Nanobody mutations against rat SUMO3

The target is the ubiquitin-like domain of rat small ubiquitin-related modifier 3 (SUMO3). The site spans the edge of a beta strand and the helix beside it, and the binder is a 122-residue nanobody. All structures and outcomes here are computed predictions, not experimental results.

Target sequence: DHINLKVAGQDGSVVQFKIKRHTPLSKLMKAYCERQGLSMRQIRFRFDGQPINETDTPAQLEMEDEDTIDVFQQQTGG

Starting binder: QVQLVESGGGSVQPGGSLRLSCVVSGYLSSIYSIGWFRQVPGKGLEWVSGILLEEGIFYYADSVKGRFTISQDNAKNTVYLQMNSLKPEDTAMYYCAAILKEDPPGGKYQYWGKGTQVTVSS

Here is the predicted structure of the unmutated complex.
């Protein structure tokens, strides 16, 4: 009962995740940051152009198999 | 103390398959994450795949998408990496590594096996 999600960075990198639909996406985001050597406070995750919140799940956001989560650098200055 | 032992490496022709095993001393329940890494001589370590054991989250480098599958068998204290459609560029020494549940937050893989060689050539 898992779905496959792509997490795409601005540099063109992709990490492929397989996750249960009811698992909080914060777990996926943490794993991504740990894998990429990034701080979760320095990046933002979006799905369909909308920010992903810590408690969101794939089910709640109605994600489908092979959907993409986009990663952006947090703007830190002007 | 955690000890990891890889096995299942060998030589195969392109398009072939191998299944690597990572046997963990003690119980998998003490492990937060197992990752598979590979290294070609003269190059740095490349992350291949990982699993968050309790969460059931599996993740893969894009280069192995659709060809490699990571899984677990708790009864055998083993994590597997099934490698299908192997290519010459998959030739490397493969290592499994672990992060324990009791390691500090933001943990890095600190427990490593000695590796198992995978060679893909005609």
């Amino acid at each position: 009962d898992h779905i496959n999600l792509k997490v795409a960075g601005q540099d063109g990198s992709v990490v492929q995740f397989k996750i249960k639909r009811h698992t909080p996406l914060s777990k996926l985001m943490k794993a991504y940051c740990e894998r990429q050597g990034l701080s979760m406070r320095q990046i933002r995750f979006r799905f369909d152009g909308q920010p992903i919140n810590e408690t969101d799940t794939p089910a709640q956001l109605e994600m489908e198999d092979e959907d993409t989560i986009d990663v952006f650098q947090q703007q830190t200055g002007g | 103390q955690v000890q990891l032992v890889e096995s299942g490496g060998g030589s195969v022709q392109p398009g072939g398959s191998l299944r690597l095993s990572c046997v963990v001393s003690g119980y998998l329940s003490s492990i937060y994450s197992i990752g598979w890494f590979r290294q070609v001589p003269g190059k740095g370590l490349e992350w291949v795949s990982g699993i968050l054991l309790e969460e059931g989250i599996f993740y893969y480098a894009d280069s192995v998408k659709g060809r490699f599958t990571i899984s677990q068998d708790n009864a055998k204290n083993t994590v597997y990496l099934q490698m299908n459609s192997l290519k010459p560029e998959d030739t490397a020494m493969y290592y499994c590594a672990a992060i324990l549940k009791e390691d500090p937050p933001g943990g890095k893989y600190q427990y490593w096996g000695k590796g198992t060689q995978v060679t893909v050539s005609s």

Numbering is sequential along each chain, with no antibody scheme applied. At the start, binder F58 and Y60 form backbone hydrogen bonds with target strand residues K18 and Q16, while E55, I57 and Y59, in the binder's CDR2 loop, reach the helix that carries K27, A31 and R35. Each step mutates the parent sequence, meaning the best design so far, and only an improvement replaces it.

Step 1 makes I57Y and F58N. Binder I57 sits between strand and helix against target F17, I19, T23 and K27, and F58 rests on target H2 and K18. According to the prediction, the pair makes the binder far worse at holding the target. No reliable pose emerges. Tyrosine may be too bulky at 57, though the asparagine could also be responsible.

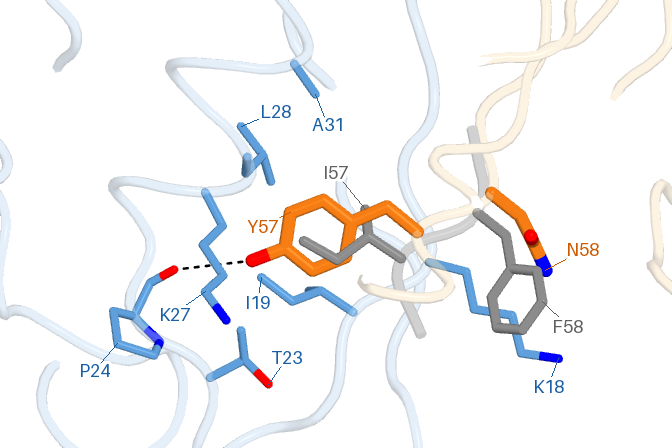
I57Y and F58N near target K18, I19, T23 and K27, with old side chains gray, new ones orange and target residues blue. Each close-up shows one of several predicted models, with close polar atoms joined by dashes; the text goes by what most predictions agree on, which may be fewer bonds.

Step 2 makes F58M and I99Q. Binder F58 lies against target H2 and K18, while I99, in CDR3, has no lasting contact. Against the parent sequence, predicted binding comes out better. M58 keeps the packing and the backbone hydrogen bond, and Q99 grazes target E34. A flexible chain may fit better at 58, or a polar one may suit the acidic neighborhood of 99, but the contacts do not settle it. Both mutations enter the parent sequence.

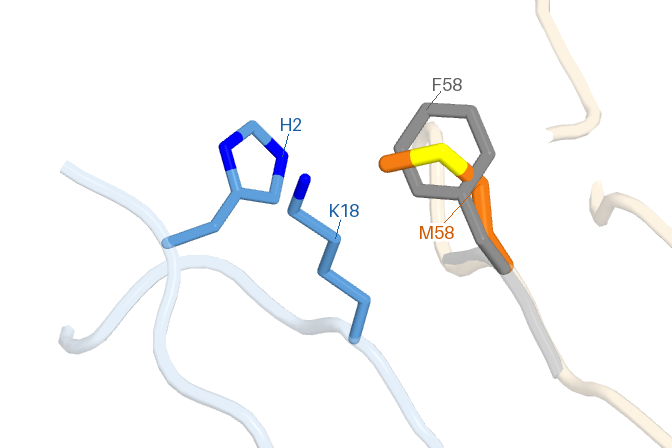
F58M beside target H2 and K18.

Step 3 pairs I57Y with M58Q, changing the residue in the groove by target F17 and I19 and its neighbor on target H2 and K18. My expectation from the model is that this greatly weakens binding. The binder cannot be placed with confidence. Tyrosine at 57 has now fared badly with different partners, which suggests crowding without proving it.

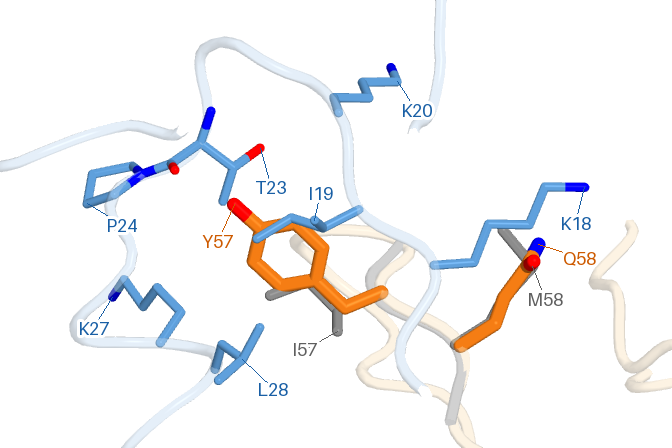
I57Y and M58Q laid onto the parent pose, near target K18, I19, T23 and K27.

Step 4 makes M58W and G106Y. Binder M58 touches target H2 and K18, and G106, in CDR3, brushes target E34. For this pair, the predicted binding verdict is unfavorable. W58 retains the methionine's contacts, and Y106 finds no steady partner. The rings seem to add bulk without useful packing, though the contacts explain little of the decline.

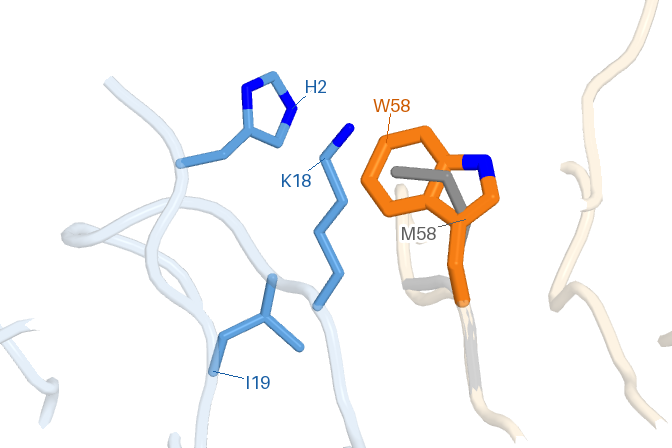
M58W beside target H2, K18 and I19.

Step 5 makes Y59G and G106K. Binder Y59 spans target V15 and F17 on the strand and A31 and R35 on the helix, while G106 only skims target E34. The prediction has the binder holding the target far less well, and it yields no dependable pose. Losing the ring that bridges strand and helix is the likelier cause, although the lysine is not tested separately.

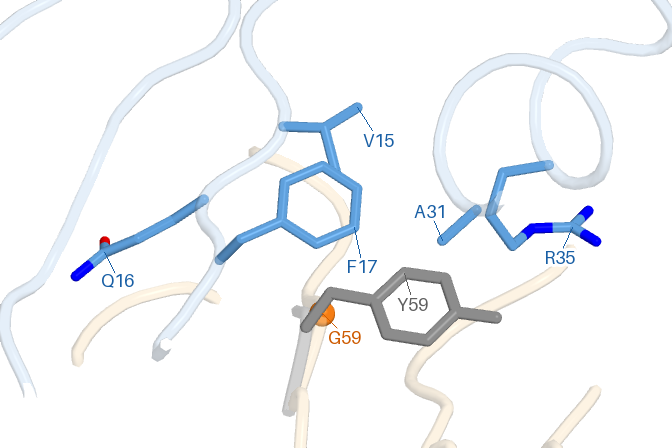
Y59G with target V15, F17, A31 and R35.

Step 6 makes E55R and G107T. Binder E55 forms a salt bridge with target K27, and G107, in CDR3, just reaches target E34. Relative to the parent sequence, computed binding is far worse. The pose is too uncertain to read. Arginine puts a positive charge by the target lysine, so repulsion is plausible, and threonine may also restrict the loop.

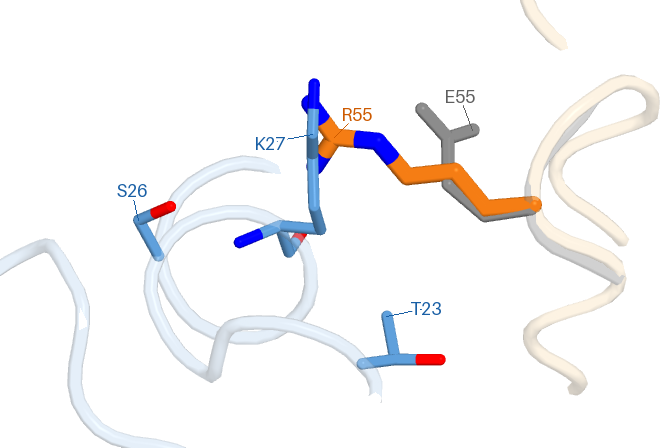
E55R laid onto the parent pose, near target T23, S26 and K27.

Step 7 makes I57Q and M58N, at the residues that cover target F17 and I19 and target H2 and K18, respectively. From the model, I expect these mutations to weaken binding sharply. No convincing placement is found. Polar amides are costly to strip of water and probably substitute poorly for nonpolar side chains here.

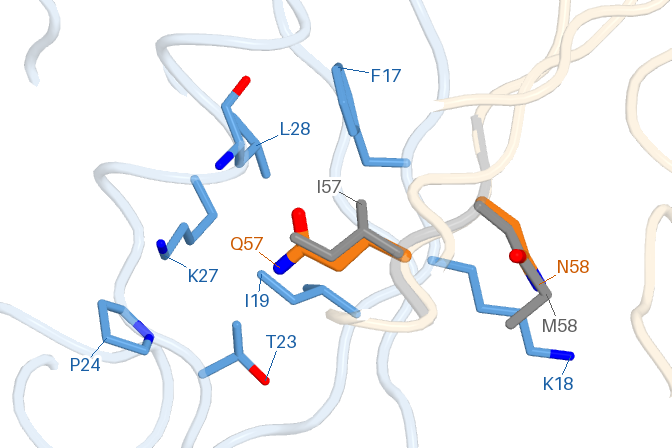
I57Q and M58N laid onto the parent pose, near target F17, K18, I19 and K27.

Step 8 combines E55K with I57Q. Both original residues touch target K27, E55 through its salt bridge and I57 from within the groove. Here the computed binding verdict is strongly unfavorable. Again there is no trustworthy pose. Reversing the charge and putting an amide in a nonpolar groove could each do harm, and their shares cannot be separated.

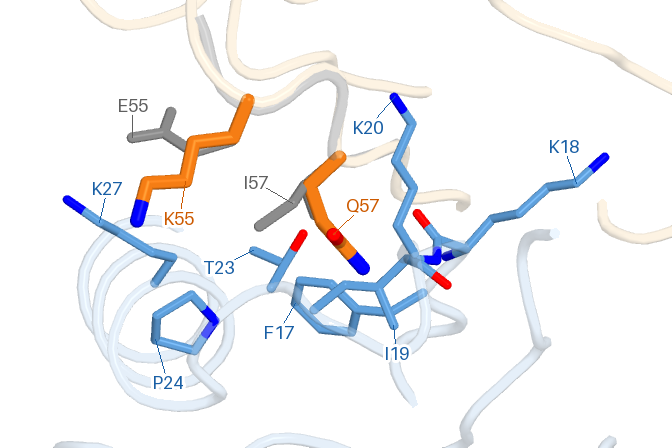
E55K and I57Q laid onto the parent pose, near target F17, I19, T23 and K27.

Step 9 makes Y32K and M58Y. Binder Y32, in CDR1, leans on target E34 and hydrogen bonds to it, while M58 covers target H2 and K18. According to the prediction, the binder becomes worse at holding the target. K32 forms a salt bridge with E34, and Y58 keeps the K18 contacts but leaves H2. Binder K65 also loses a salt bridge with target E66. The new charge pair apparently does not repay these losses.

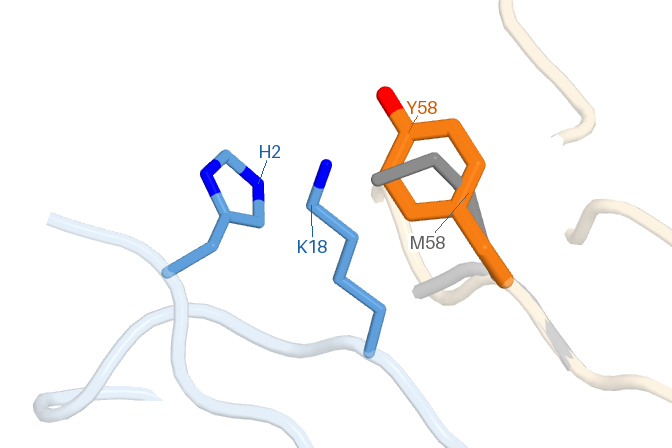
M58Y beside target H2 and K18.

Step 10 makes L52G and E55D. In CDR2, binder L52 rests on target A31 and E55 pairs with target K27. Set against the parent sequence, predicted binding is far worse. G52 has no steady contact, and D55 scarcely reaches K27. Binder Y59 also comes away from target V15 and A31, and binder Y32 loses its hydrogen bond to target E34. Aspartate keeps the charge but may be too short, and removing the leucine may loosen the surrounding packing.

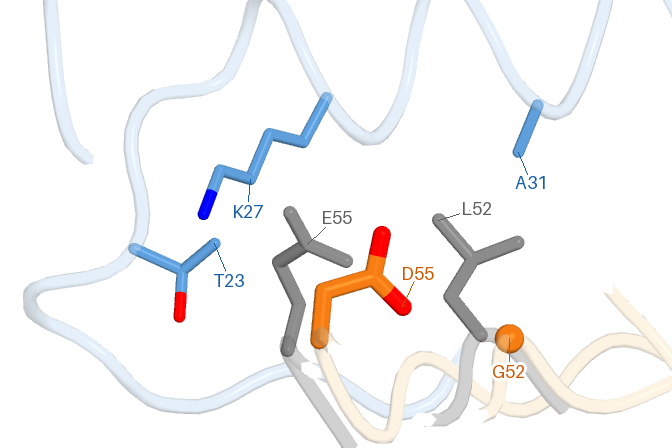
L52G and E55D with target T23, K27 and A31.

Step 11 makes Y32F and G106N. Both binder positions face target E34, Y32 with packing and a hydrogen bond, G106 only faintly. My reading of the prediction is that binding is about unchanged, so the parent sequence stays. F32 lies against target K30, A31 and E34, N106 grazes target E34 and G37, and binder P105 gains contact with E34. Either the hydrogen bond matters little or the extra packing offsets its loss.

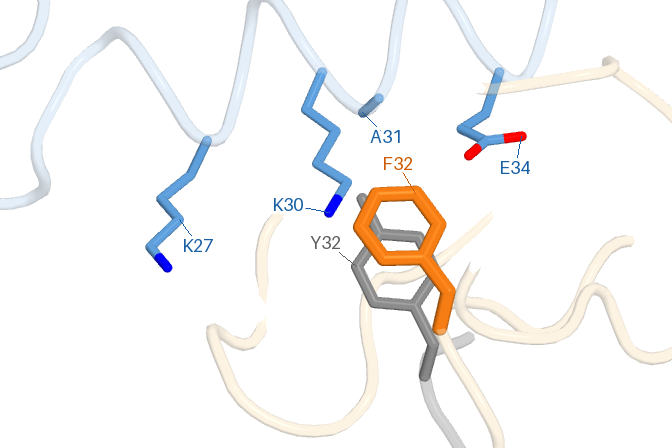
Y32F with target K27, K30, A31 and E34.

Step 12 makes G56L and Y59G. Binder G56, in CDR2, lightly touches target H2 and K18, and Y59 bridges the target's strand and helix. On these mutations, the modelled binding verdict is strongly unfavorable. L56 gains a backbone hydrogen bond to target H2 and contact with target K20, but G59 only skims target Q16 and F17. Binder D62 loses its hydrogen bond to Q16, and binder K65 its salt bridge with target E66. Together with step 5, this points to the missing tyrosine as the likely cause.

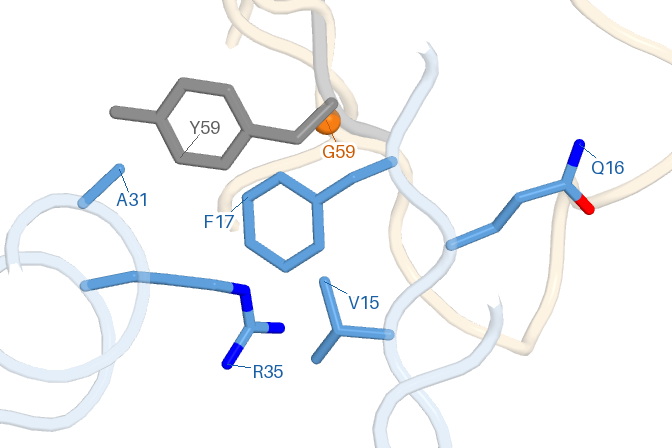
Y59G with target V15, Q16, F17, A31 and R35.

Step 13 makes I57N and G106M. Binder I57 occupies the groove at target F17 and I19, and G106 lies at the fringe by target E34. The prediction leaves the binder with a far poorer hold on the target. No pose is reliable. As with glutamine, a polar side chain at 57 seems ill suited to the groove, though M106 may contribute.

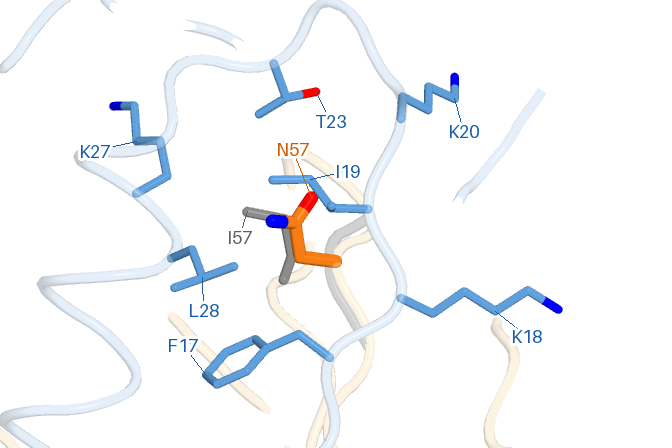
I57N laid onto the parent pose, near target F17, I19, T23 and K27.

Step 14 makes M58V and Q99K. Binder M58 contacts target H2 and K18, and Q99 brushes target E34. Compared with the parent sequence, computed binding is worse. V58 holds on to K18 but loses H2. K99 forms a salt bridge with E34, while binder Y32 loses its hydrogen bond there. The lysine may merely trade one interaction for another, leaving the valine's shorter reach uncompensated.

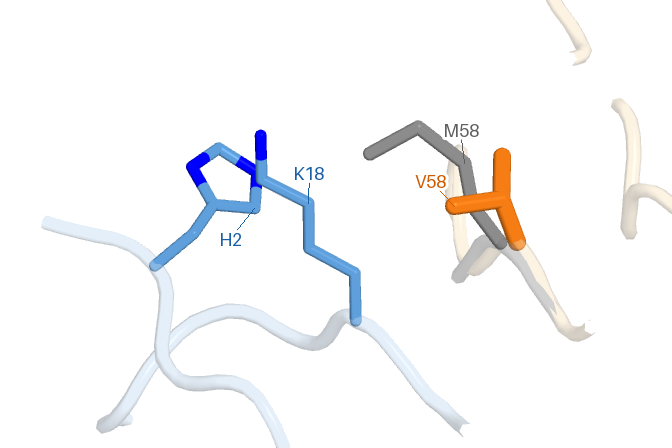
M58V beside target H2 and K18.

Step 15 makes I57M and M58V. Binder I57 touches target F17, I19, T23 and K27, and M58 touches target H2 and K18. Going by the model, I expect much weaker binding. M57 stays in the groove, exchanging T23 for target L28, and V58 again loses H2. Binder Y32 comes off target E34, and binder L52 off target A31. Contact thins at both strand and helix, which may explain the drop, but neither mutation is isolated.

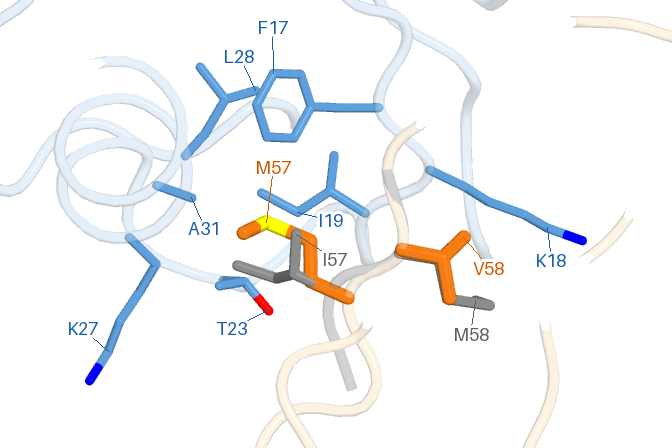
I57M and M58V with target F17, K18, I19, K27 and L28.

Step 16 makes G56D and I57M. Binder G56 grazes target H2 and K18, and I57 sits against target F17, I19, T23 and K27. For this pair, the predicted binding verdict is favorable. D56 hydrogen bonds to H2, with a backbone hydrogen bond as well, and M57 again exchanges T23 for target L28. Binder L52 shifts from target A31 to K27, binder E55 adds contact with T23, and binder Y32 leaves target E34. Since M57 makes the same contacts as in step 15, the difference plausibly lies in its neighbors, D56 and the retained M58. Both mutations are carried forward.

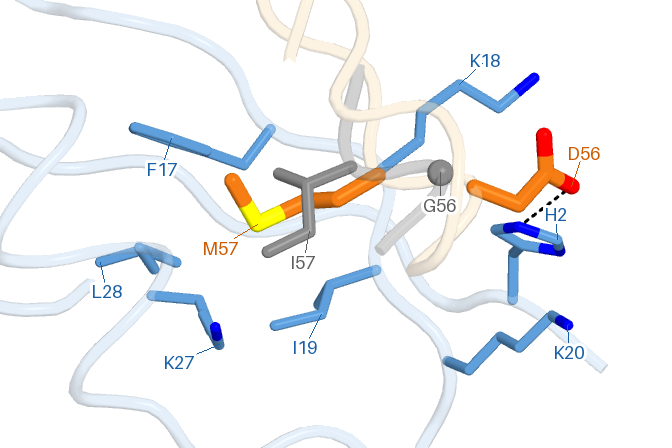
G56D and I57M with target H2, F17, I19, K27 and L28.

The best design overall comes from step 16 and carries G56D, I57M, F58M and I99Q. It is predicted to bind far better than the start, with a confidently modelled interface.

Final binder: QVQLVESGGGSVQPGGSLRLSCVVSGYLSSIYSIGWFRQVPGKGLEWVSGILLEEDMMYYADSVKGRFTISQDNAKNTVYLQMNSLKPEDTAMYYCAAQLKEDPPGGKYQYWGKGTQVTVSS

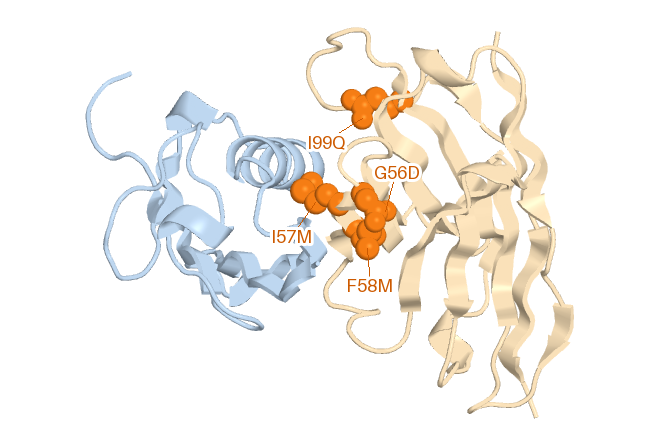
The whole final complex, with the target pale blue, the binder pale orange and side chains that differ from the start as orange spheres.

The predictions favor a binder that pairs its backbone at 58 and 60 with target K18 and Q16 and fills the space between strand and helix with nonpolar side chains. They favor tyrosine at 59, isoleucine or methionine at 57 depending on the neighbors, and glutamate at 55 to reach target K27. Aspartate at 56, bonded to target H2, methionine at 58 and glutamine at 99 all accompany gains, though none is tested alone. Binder L52 adds packing on the helix, and framework residues W47, D62 and K65 support the interface along target V14 to Q16.

The predictions disfavor variants with a positive charge at 55, an amide or tyrosine at 57, glycine at 59, or shortened side chains at 52 and 55 together. Every variant that replaces M58 also does worse, always alongside another mutation. Variants that add a salt bridge to target E34 show no net gain, so that contact appears not to be worth any sacrifice of CDR2 packing.